# Minibinder variants against Leptospira LA_2381

The target was the UPF0102 protein LA_2381 from Leptospira.

Target sequence: MSKLKKRKGDEGESIASNFLISLDHEILKRNYRFLHCEIDIISVKEEVLYFSEVKFWKEFKFFDPRFTFNLAKQTKMRKAAKGFLAENLSFQNHFVSFCLVSVNEKKGCKYYLDLF

Starting binder sequence: MTSAERLARIQRELRQGRLEGARELVELIRRAARDGFLFPGDESLAEQYIRALRRAGEREIARELAAALREAQR

A model of the two together, with the target as the first chain:
């Protein structure tokens, strides 16, 4: 059970990573942890760093994940982004975007930019 | 256009000596103050922009941007 769930989560993140690469992103880090927050994928394209969460949806129903981030989650993600920037000085002048990649069972992706 | 893309455009304009983005930058920095987060790139751009506005004689909007930046840094 947990081995299968972990394998599906890893597959979803790999699908999301390949999707971002197809949009000309460079993947910098996966599963970045800072204190009590995890950023699933950190990528860069031009002057912008993208801090993305990946959601895998098994069910075939309409969903708009832009409403899944409460204020506490937003605060944690912003702190994690600051932590990443402090550890990676070459990106100090990049601008920051918070995003979601939704992956469905057919391995299709939907990208939601500038969530907060 | 995302906020990060707006900031990138404003930075590119500044590098070309263009200051049309000044009011928009004040708005973005004030938003950062309300959110309680100021990223290093945003801060660096605002600092450079304040200096450019002062050199251009745009004193009132330079003061507005400087005030917004101080609030965001609190």
């Amino acid at each position: 059970m947990s081995k299968l769930k972990k394998r599906k989560g890893d597959e979803g993140e790999s699908i999301a990573s390949n999707f971002l690469i197809s949009l000309d992103h460079e993947i910098l880090k996966r599963n970045y942890r800072f204190l009590h927050c995890e950023i699933d994928i950190i990528s860069v394209k031009e002057e912008v760093l993208y801090f993305s969460e990946v959601k895998f949806w098994k069910e075939f129903k309409f969903f708009d994940p832009r409403f899944t981030f409460n204020l506490a989650k937003q605060t944690k993600m912003r702190k994690a982004a600051k932590g990443f920037l402090a550890e990676n000085l070459s990106f100090q002048n990049h601008f920051v975007s918070f995003c979601l990649v939704s992956v469905n069972e057919k391995k299709g992706c939907k990208y939601y930019l500038d969530l907060f | 256009m995302t906020s990060a893309e707006r900031l990138a455009r404003i930075q590119r304009e500044l590098r070309q000596g263009r200051l049309e983005g000044a009011r928009e930058l004040v708005e973005l920095i004030r938003r950062a103050a309300r959110d309680g987060f100021l990223f290093p790139g945003d801060e660096s751009l605002a600092e450079q922009y304040i200096r450019a506005l002062r050199r251009a004689g745009e004193r009132e909007i330079a003061r507005e941007l400087a005030a917004a930046l101080r609030e965001a840094q609190r």

All structures were modeled and all effects on binding estimated from them, with no experimental test.

Variant 1. The starting binder, the first template, received D35N. D35, in helix 2, had lain against target R78 and formed a salt bridge with it. Predicted binding improved, and this variant became the template. The neutral N35 only grazed R78. The contacts did not explain the gain, but the salt bridge appeared dispensable.

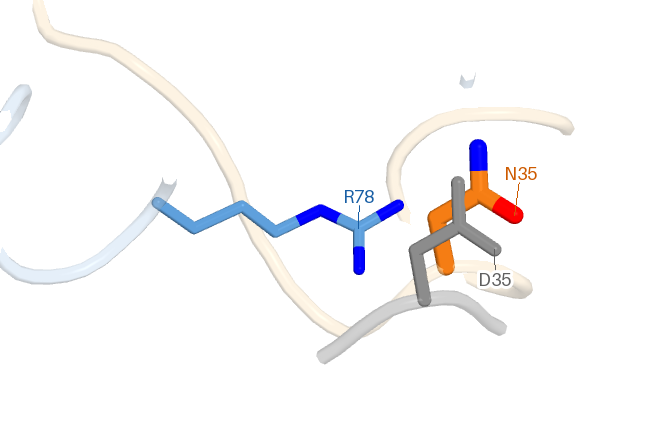
D35N beside target R78, with the old side chain in gray, the new one in orange and target residues in blue. Throughout, dashed lines are the polar contacts of just the one model drawn; the discussion ignores those that don't recur across predictions.

Variant 2. In A8F/F39I, helix 1 residue A8 had touched target E47 and F95, and loop residue F39 had rested on target A81, K82, L85, V96 and F98. Predicted binding was much weaker, so the template stayed. F8 added target E46, while I39 reached F95 but lost A81, K82 and F98. Binder Q11 gained a hydrogen bond to target E47, and binder R12 lost its salt bridge there. Isoleucine probably covered the hydrophobic patch less well than a ring, though F8 may have contributed.

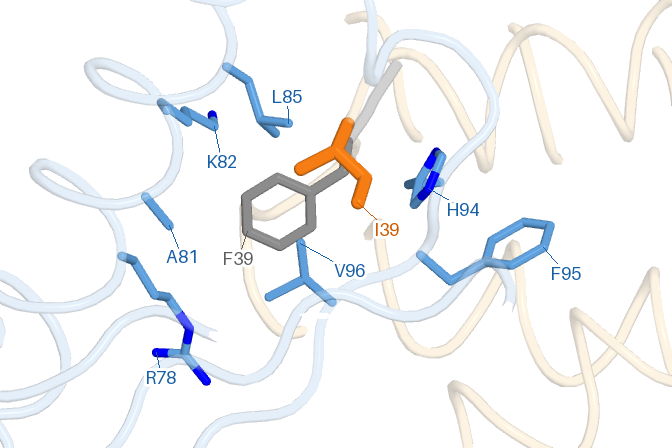
F39I with target R78, A81, K82, L85 and H94 through V96.

Variant 3. A4I/L7H changed two helix 1 residues that touched target F95, with A4 also meeting target V48. The variant scored far below the template and was dropped. No reliable bound arrangement emerged. A branched side chain may have crowded position 4, or the more polar histidine may have suited F95 poorly.

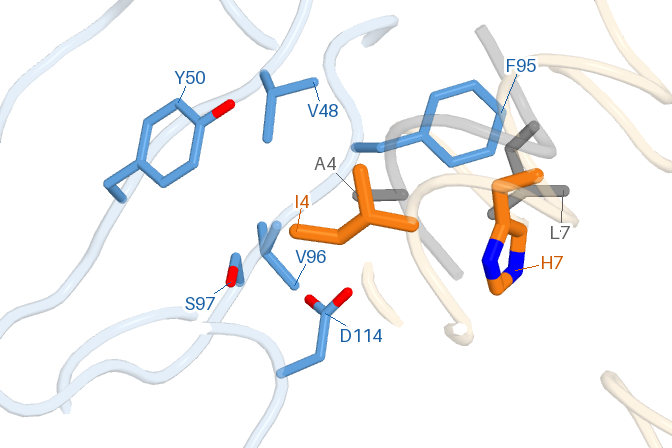
A4I/L7H near target V48, Y50, F95 and D114.

Variant 4. A8W/L45Y replaced A8, next to target E47 and F95, and L45, which met F95 from helix 3. Predicted binding fell sharply, and neither mutation was kept. The model could not place the binder with any certainty. Two larger rings may have overfilled the space around F95.

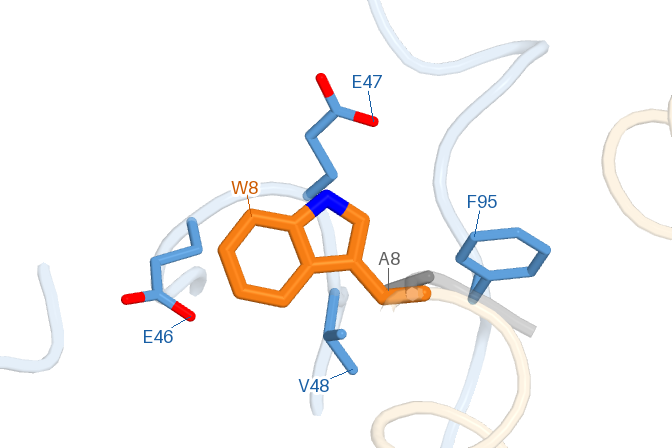
A8W with target E46, E47, V48 and F95.

Variant 5. L7G/D42N altered L7, which lay against target F95, and helix 3 residue D42, which only brushed it. This ranked far lower, leaving the template in place. G7 nearly lost contact with F95, while N42 made fuller contact. Glycine removed a hydrophobic side chain and tends to loosen helices, a plausible cause, although D42N could also have been costly.

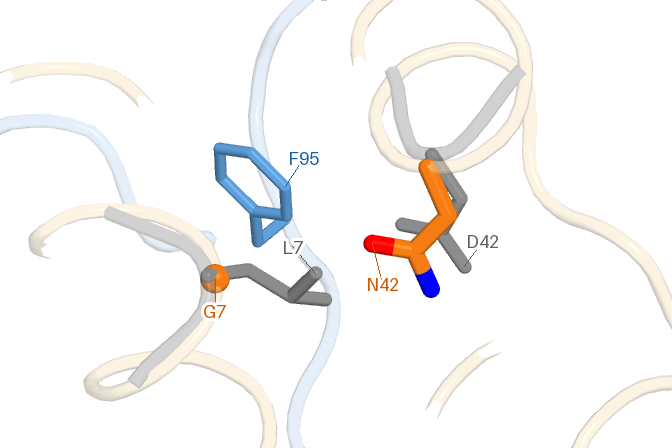
L7G/D42N around target F95.

Variant 6. R12E/N35D/L45M involved helix 1 residue R12, salt-bridged to target E47, along with N35, grazing target R78, and L45, against target F95. Predicted binding was greatly reduced, and the variant was discarded. Its placement was too uncertain to assign contacts. E12 might have repelled E47, and N35D undid the earlier favorable mutation, but their effects could not be separated from that of L45M.

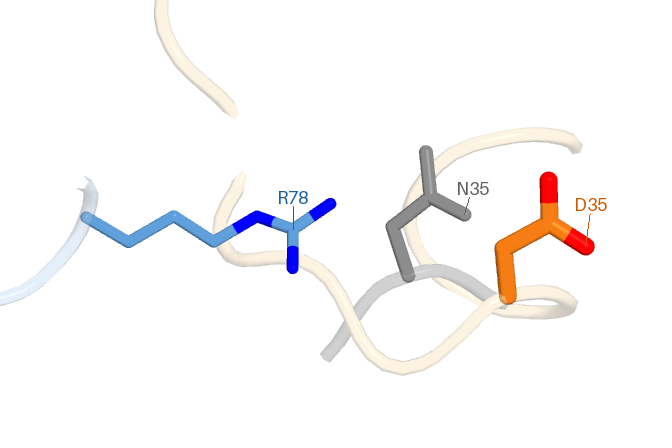
N35D beside target R78, with the variant overlaid on the earlier design's pose.

Variant 7. F39W/A56S changed F39, on the target patch of A81, K82, L85, V96 and F98, and helix 3 residue A56, which had no lasting target contact. The pair scored above the template and replaced it. W39 kept all of those contacts and added target R78, while S56 stayed out of the interface. The broader indole ring was the likelier source of the gain, though it was not tested alone.

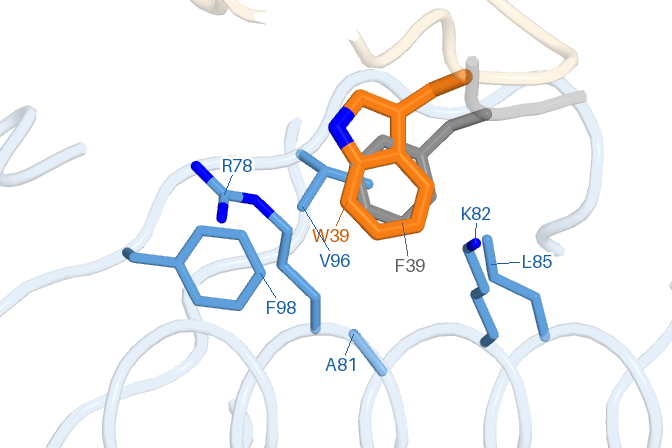
F39W with target R78, A81, K82, L85, V96 and F98.

Variant 8. Before T2N/A4F/G41T, T2 in the N-terminal loop touched target L113 and D114, A4 touched target V48 and F95, and G41 in helix 3 skimmed target Q92 through F95. The variant ranked far lower and was set aside. No dependable complex was obtained. Added bulk at position 4 or 41 may have held the binder away from the target.

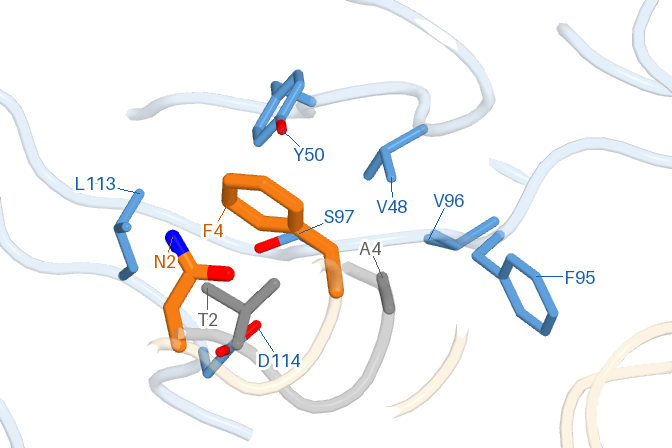
A4F and T2N near target V48, F95, L113 and D114.

Variant 9. S3Y/R12H/W39V replaced helix 1 residue S3, hydrogen-bonded to target D114 through backbone and side chain, R12, salt-bridged to target E46 and E47, and W39, spanning the hydrophobic patch. Predicted binding was reduced, and the template was retained. Y3 kept only the backbone bond, H12 had no persistent contact, and V39 reached just target L85 and V96. Binder E5 also lost a hydrogen bond to target Y50. Binder F37 picked up target K82, V96 and F98, perhaps partly compensating for the missing indole.

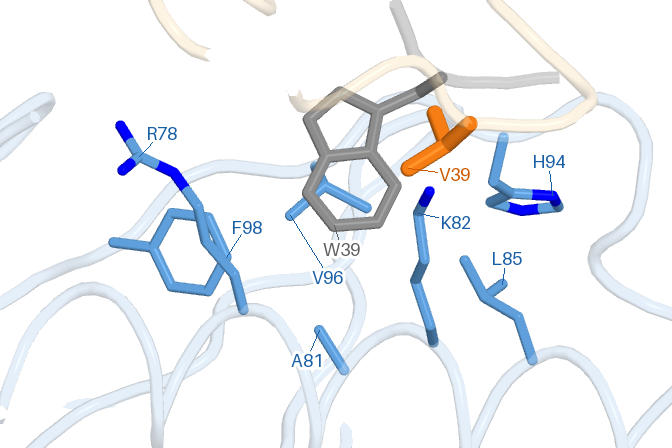
W39V with target R78, A81, K82, L85, H94, V96 and F98.

Variant 10. In Q11R/F37Y, helix 1 residue Q11 had leaned on target F95, and loop residue F37 on target R78. Predicted binding was stronger, making this the new template. R11 still touched F95 and added a salt bridge to target E47 and a hydrogen bond to the target N93 backbone, while binder R12 lost its bridge to E47. Y37 stayed against R78. Arginine's length and charge plausibly suited this spot, but either mutation could have produced the gain.

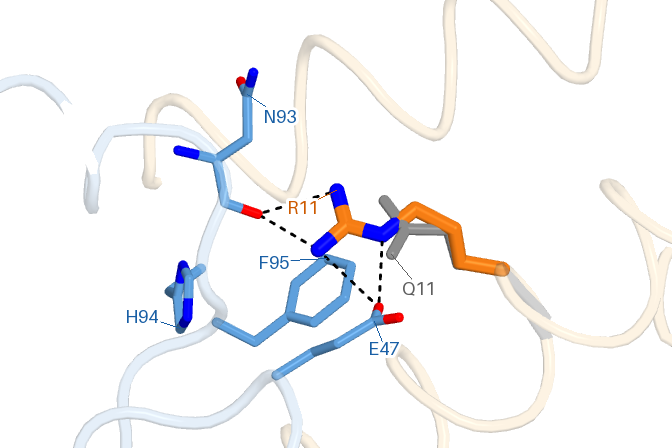
Q11R with target E47, N93, H94 and F95.

Variant 11. S3T/D42Y changed S3, hydrogen-bonded to target D114, and D42, at the edge of target F95. It scored far below the template and was not carried forward. T3 preserved the hydrogen bonding, and Y42 settled against F95. The contacts showed no loss to explain the drop, but D42Y, the more drastic change, seemed the likelier cause.

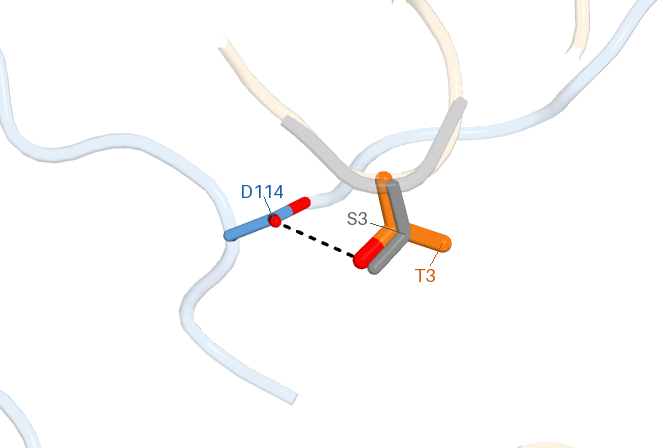
S3T beside target D114.

Variant 12. Y37F/D42Y replaced Y37, which rested on target R78, and D42, which brushed target F95. Predicted binding was far weaker, and the template held. F37 touched target K82 instead of R78, and Y42 again lay against F95. Since earlier templates had carried F37, suspicion fell mainly on D42Y. The aspartate may have supported the binder's own structure.

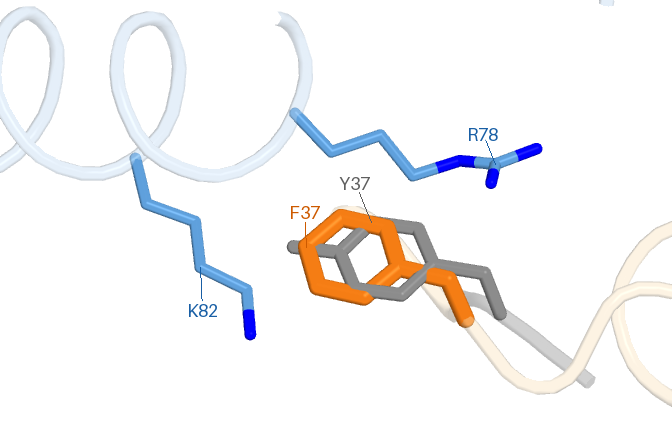
Y37F with target R78 and K82.

Variant 13. R11N/R31H altered R11, which engaged target E47, N93 and F95, and helix 2 residue R31, which had no stable target contact. Predicted binding was essentially unchanged, so the template remained. N11 retained only F95, H31 made no regular contact, and binder A4 gained target V96. The polar contacts of R11 therefore seemed nonessential, unless the other changes offset their loss.

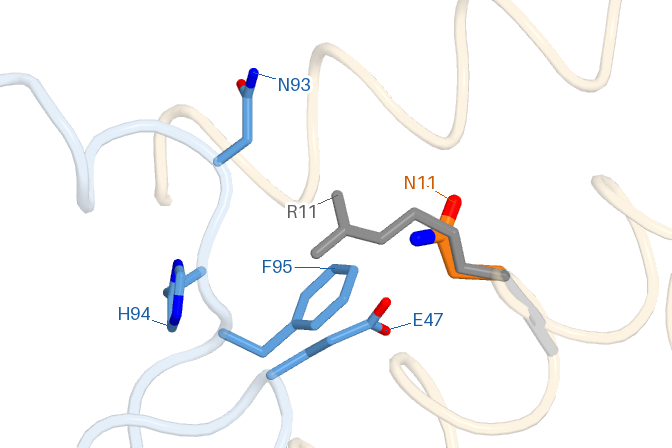
R11N with target E47, N93, H94 and F95.

Variant 14. R11Q/Y37W/D42M changed R11, at target E47, N93 and F95, Y37, on target R78, and D42, just reaching F95. The combination ranked far lower and was dropped. Q11 hydrogen-bonded to E47 and kept F95, W37 touched R78 and target K82, and M42 made little contact with F95. Because the R11 salt bridge had seemed expendable, losing D42 or adding bulk at position 37 was the more probable cause.

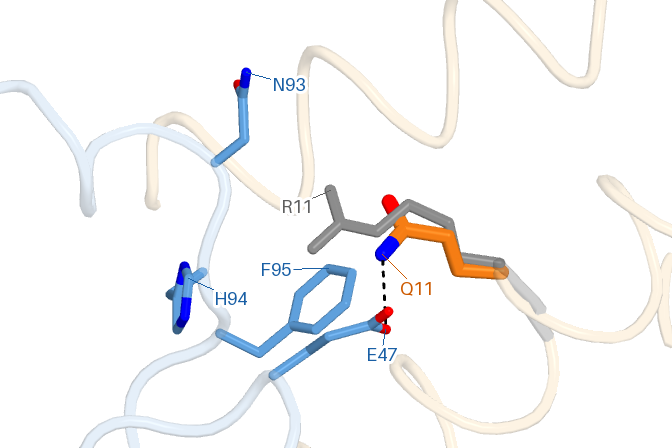
R11Q with target E47, N93, H94 and F95.

Variant 15. L7T/W39E replaced L7, against target F95, and W39, across target R78, A81, K82, L85, V96 and F98. Predicted binding dropped steeply, and the template was kept. The binder had no well-defined position on the target. Both mutations made hydrophobic contacts polar, and glutamate was probably a poor match for the patch despite the basic residues bordering it.

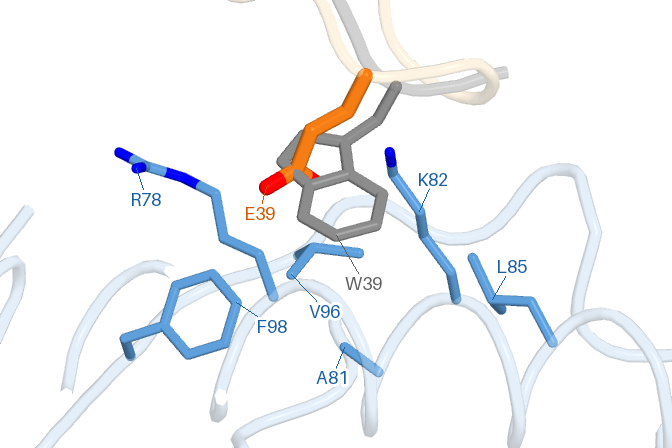
W39E near target R78, A81, K82, L85, V96 and F98, with the variant overlaid on the earlier design's pose.

Variant 16. In Y37R/L45V, Y37 had touched target R78, and L45 target F95. The variant scored about level with the template and did not replace it. R37 lay against R78 despite their like charges, and V45 maintained contact with F95. Position 37 apparently did not need a ring, and position 45 seemed to accept a smaller aliphatic residue.

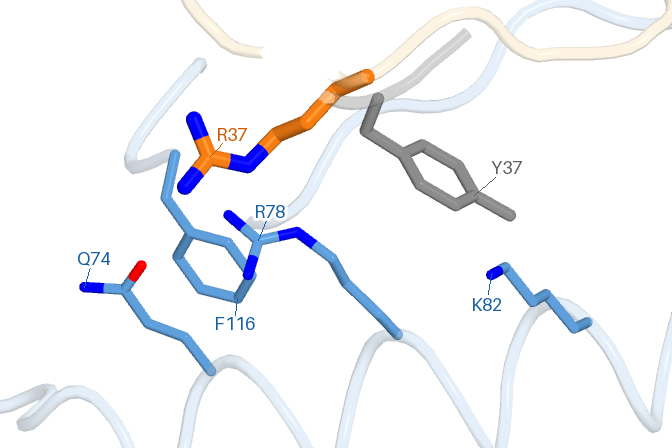
Y37R with target Q74, R78, K82 and F116.

Variant 17. S3K/R31H/Y37Q changed S3, hydrogen-bonded to target D114, R31, outside the interface, and Y37, on target R78. Predicted binding improved, and all three mutations were adopted. K3 kept the backbone hydrogen bond, lay along D114 and formed a salt bridge with it. H31 remained out of contact, and Q37 only skimmed R78 and target K82. The new charge pair was a plausible reason for the gain, although no variant isolated it.

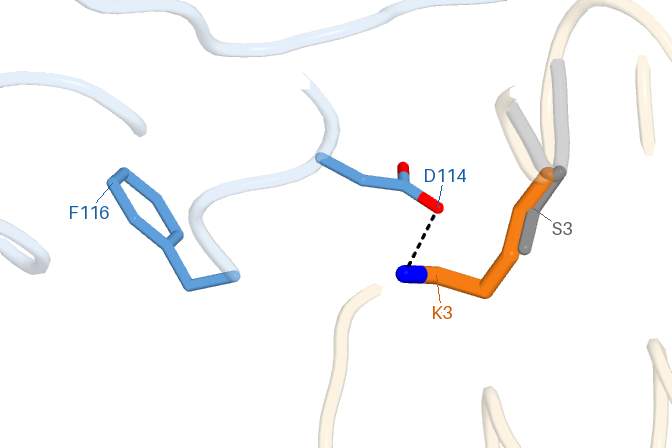
S3K with target D114 and F116.

Variant 17 was the best design overall. It carried S3K/Q11R/R31H/D35N/F37Q/F39W/A56S relative to the start, ranked far higher, and had a confidently modeled interface.

Final binder sequence: MTKAERLARIRRELRQGRLEGARELVELIRHAARNGQLWPGDESLAEQYIRALRRSGEREIARELAAALREAQR

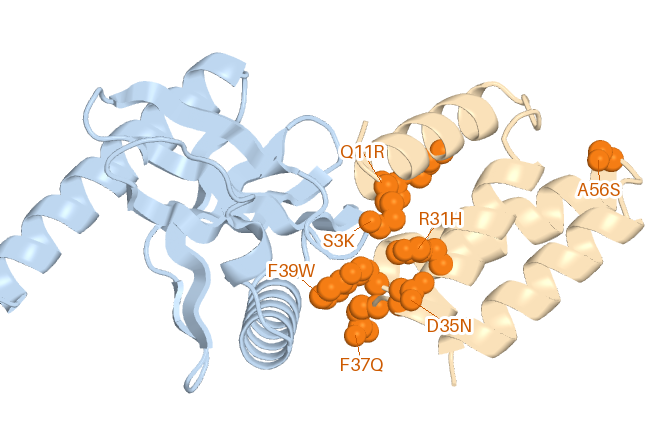
The final complex, with the target in pale blue, the binder in pale orange and side chains that differ from the start as orange spheres.

The predictions favored a binder covering two hydrophobic sites. One called for a large aromatic residue at binder position 39, with tryptophan spanning target R78, A81, K82, L85, V96 and F98. The other was target F95, surrounded by small A4 and A8, aliphatic L7 and L45, and the long side chain of R11. Around these sites, the best model paired binder K3 with target D114 and binder R11 and R15 with target E47, though the R11 bridge appeared optional. Binder E5 hydrogen-bonded to target Y50, and G41 made a backbone bond to target Q92. Near target R78, neutral N35 was preferred to aspartate, and position 37 was fairly permissive.

The predictions argued against bulk at binder positions 4 and 8, glycine or polar residues at 7, nonaromatic residues at 39, and replacing D42 despite its slight target contact. Each of these was tested only alongside other mutations, so the individual preferences remained inferences.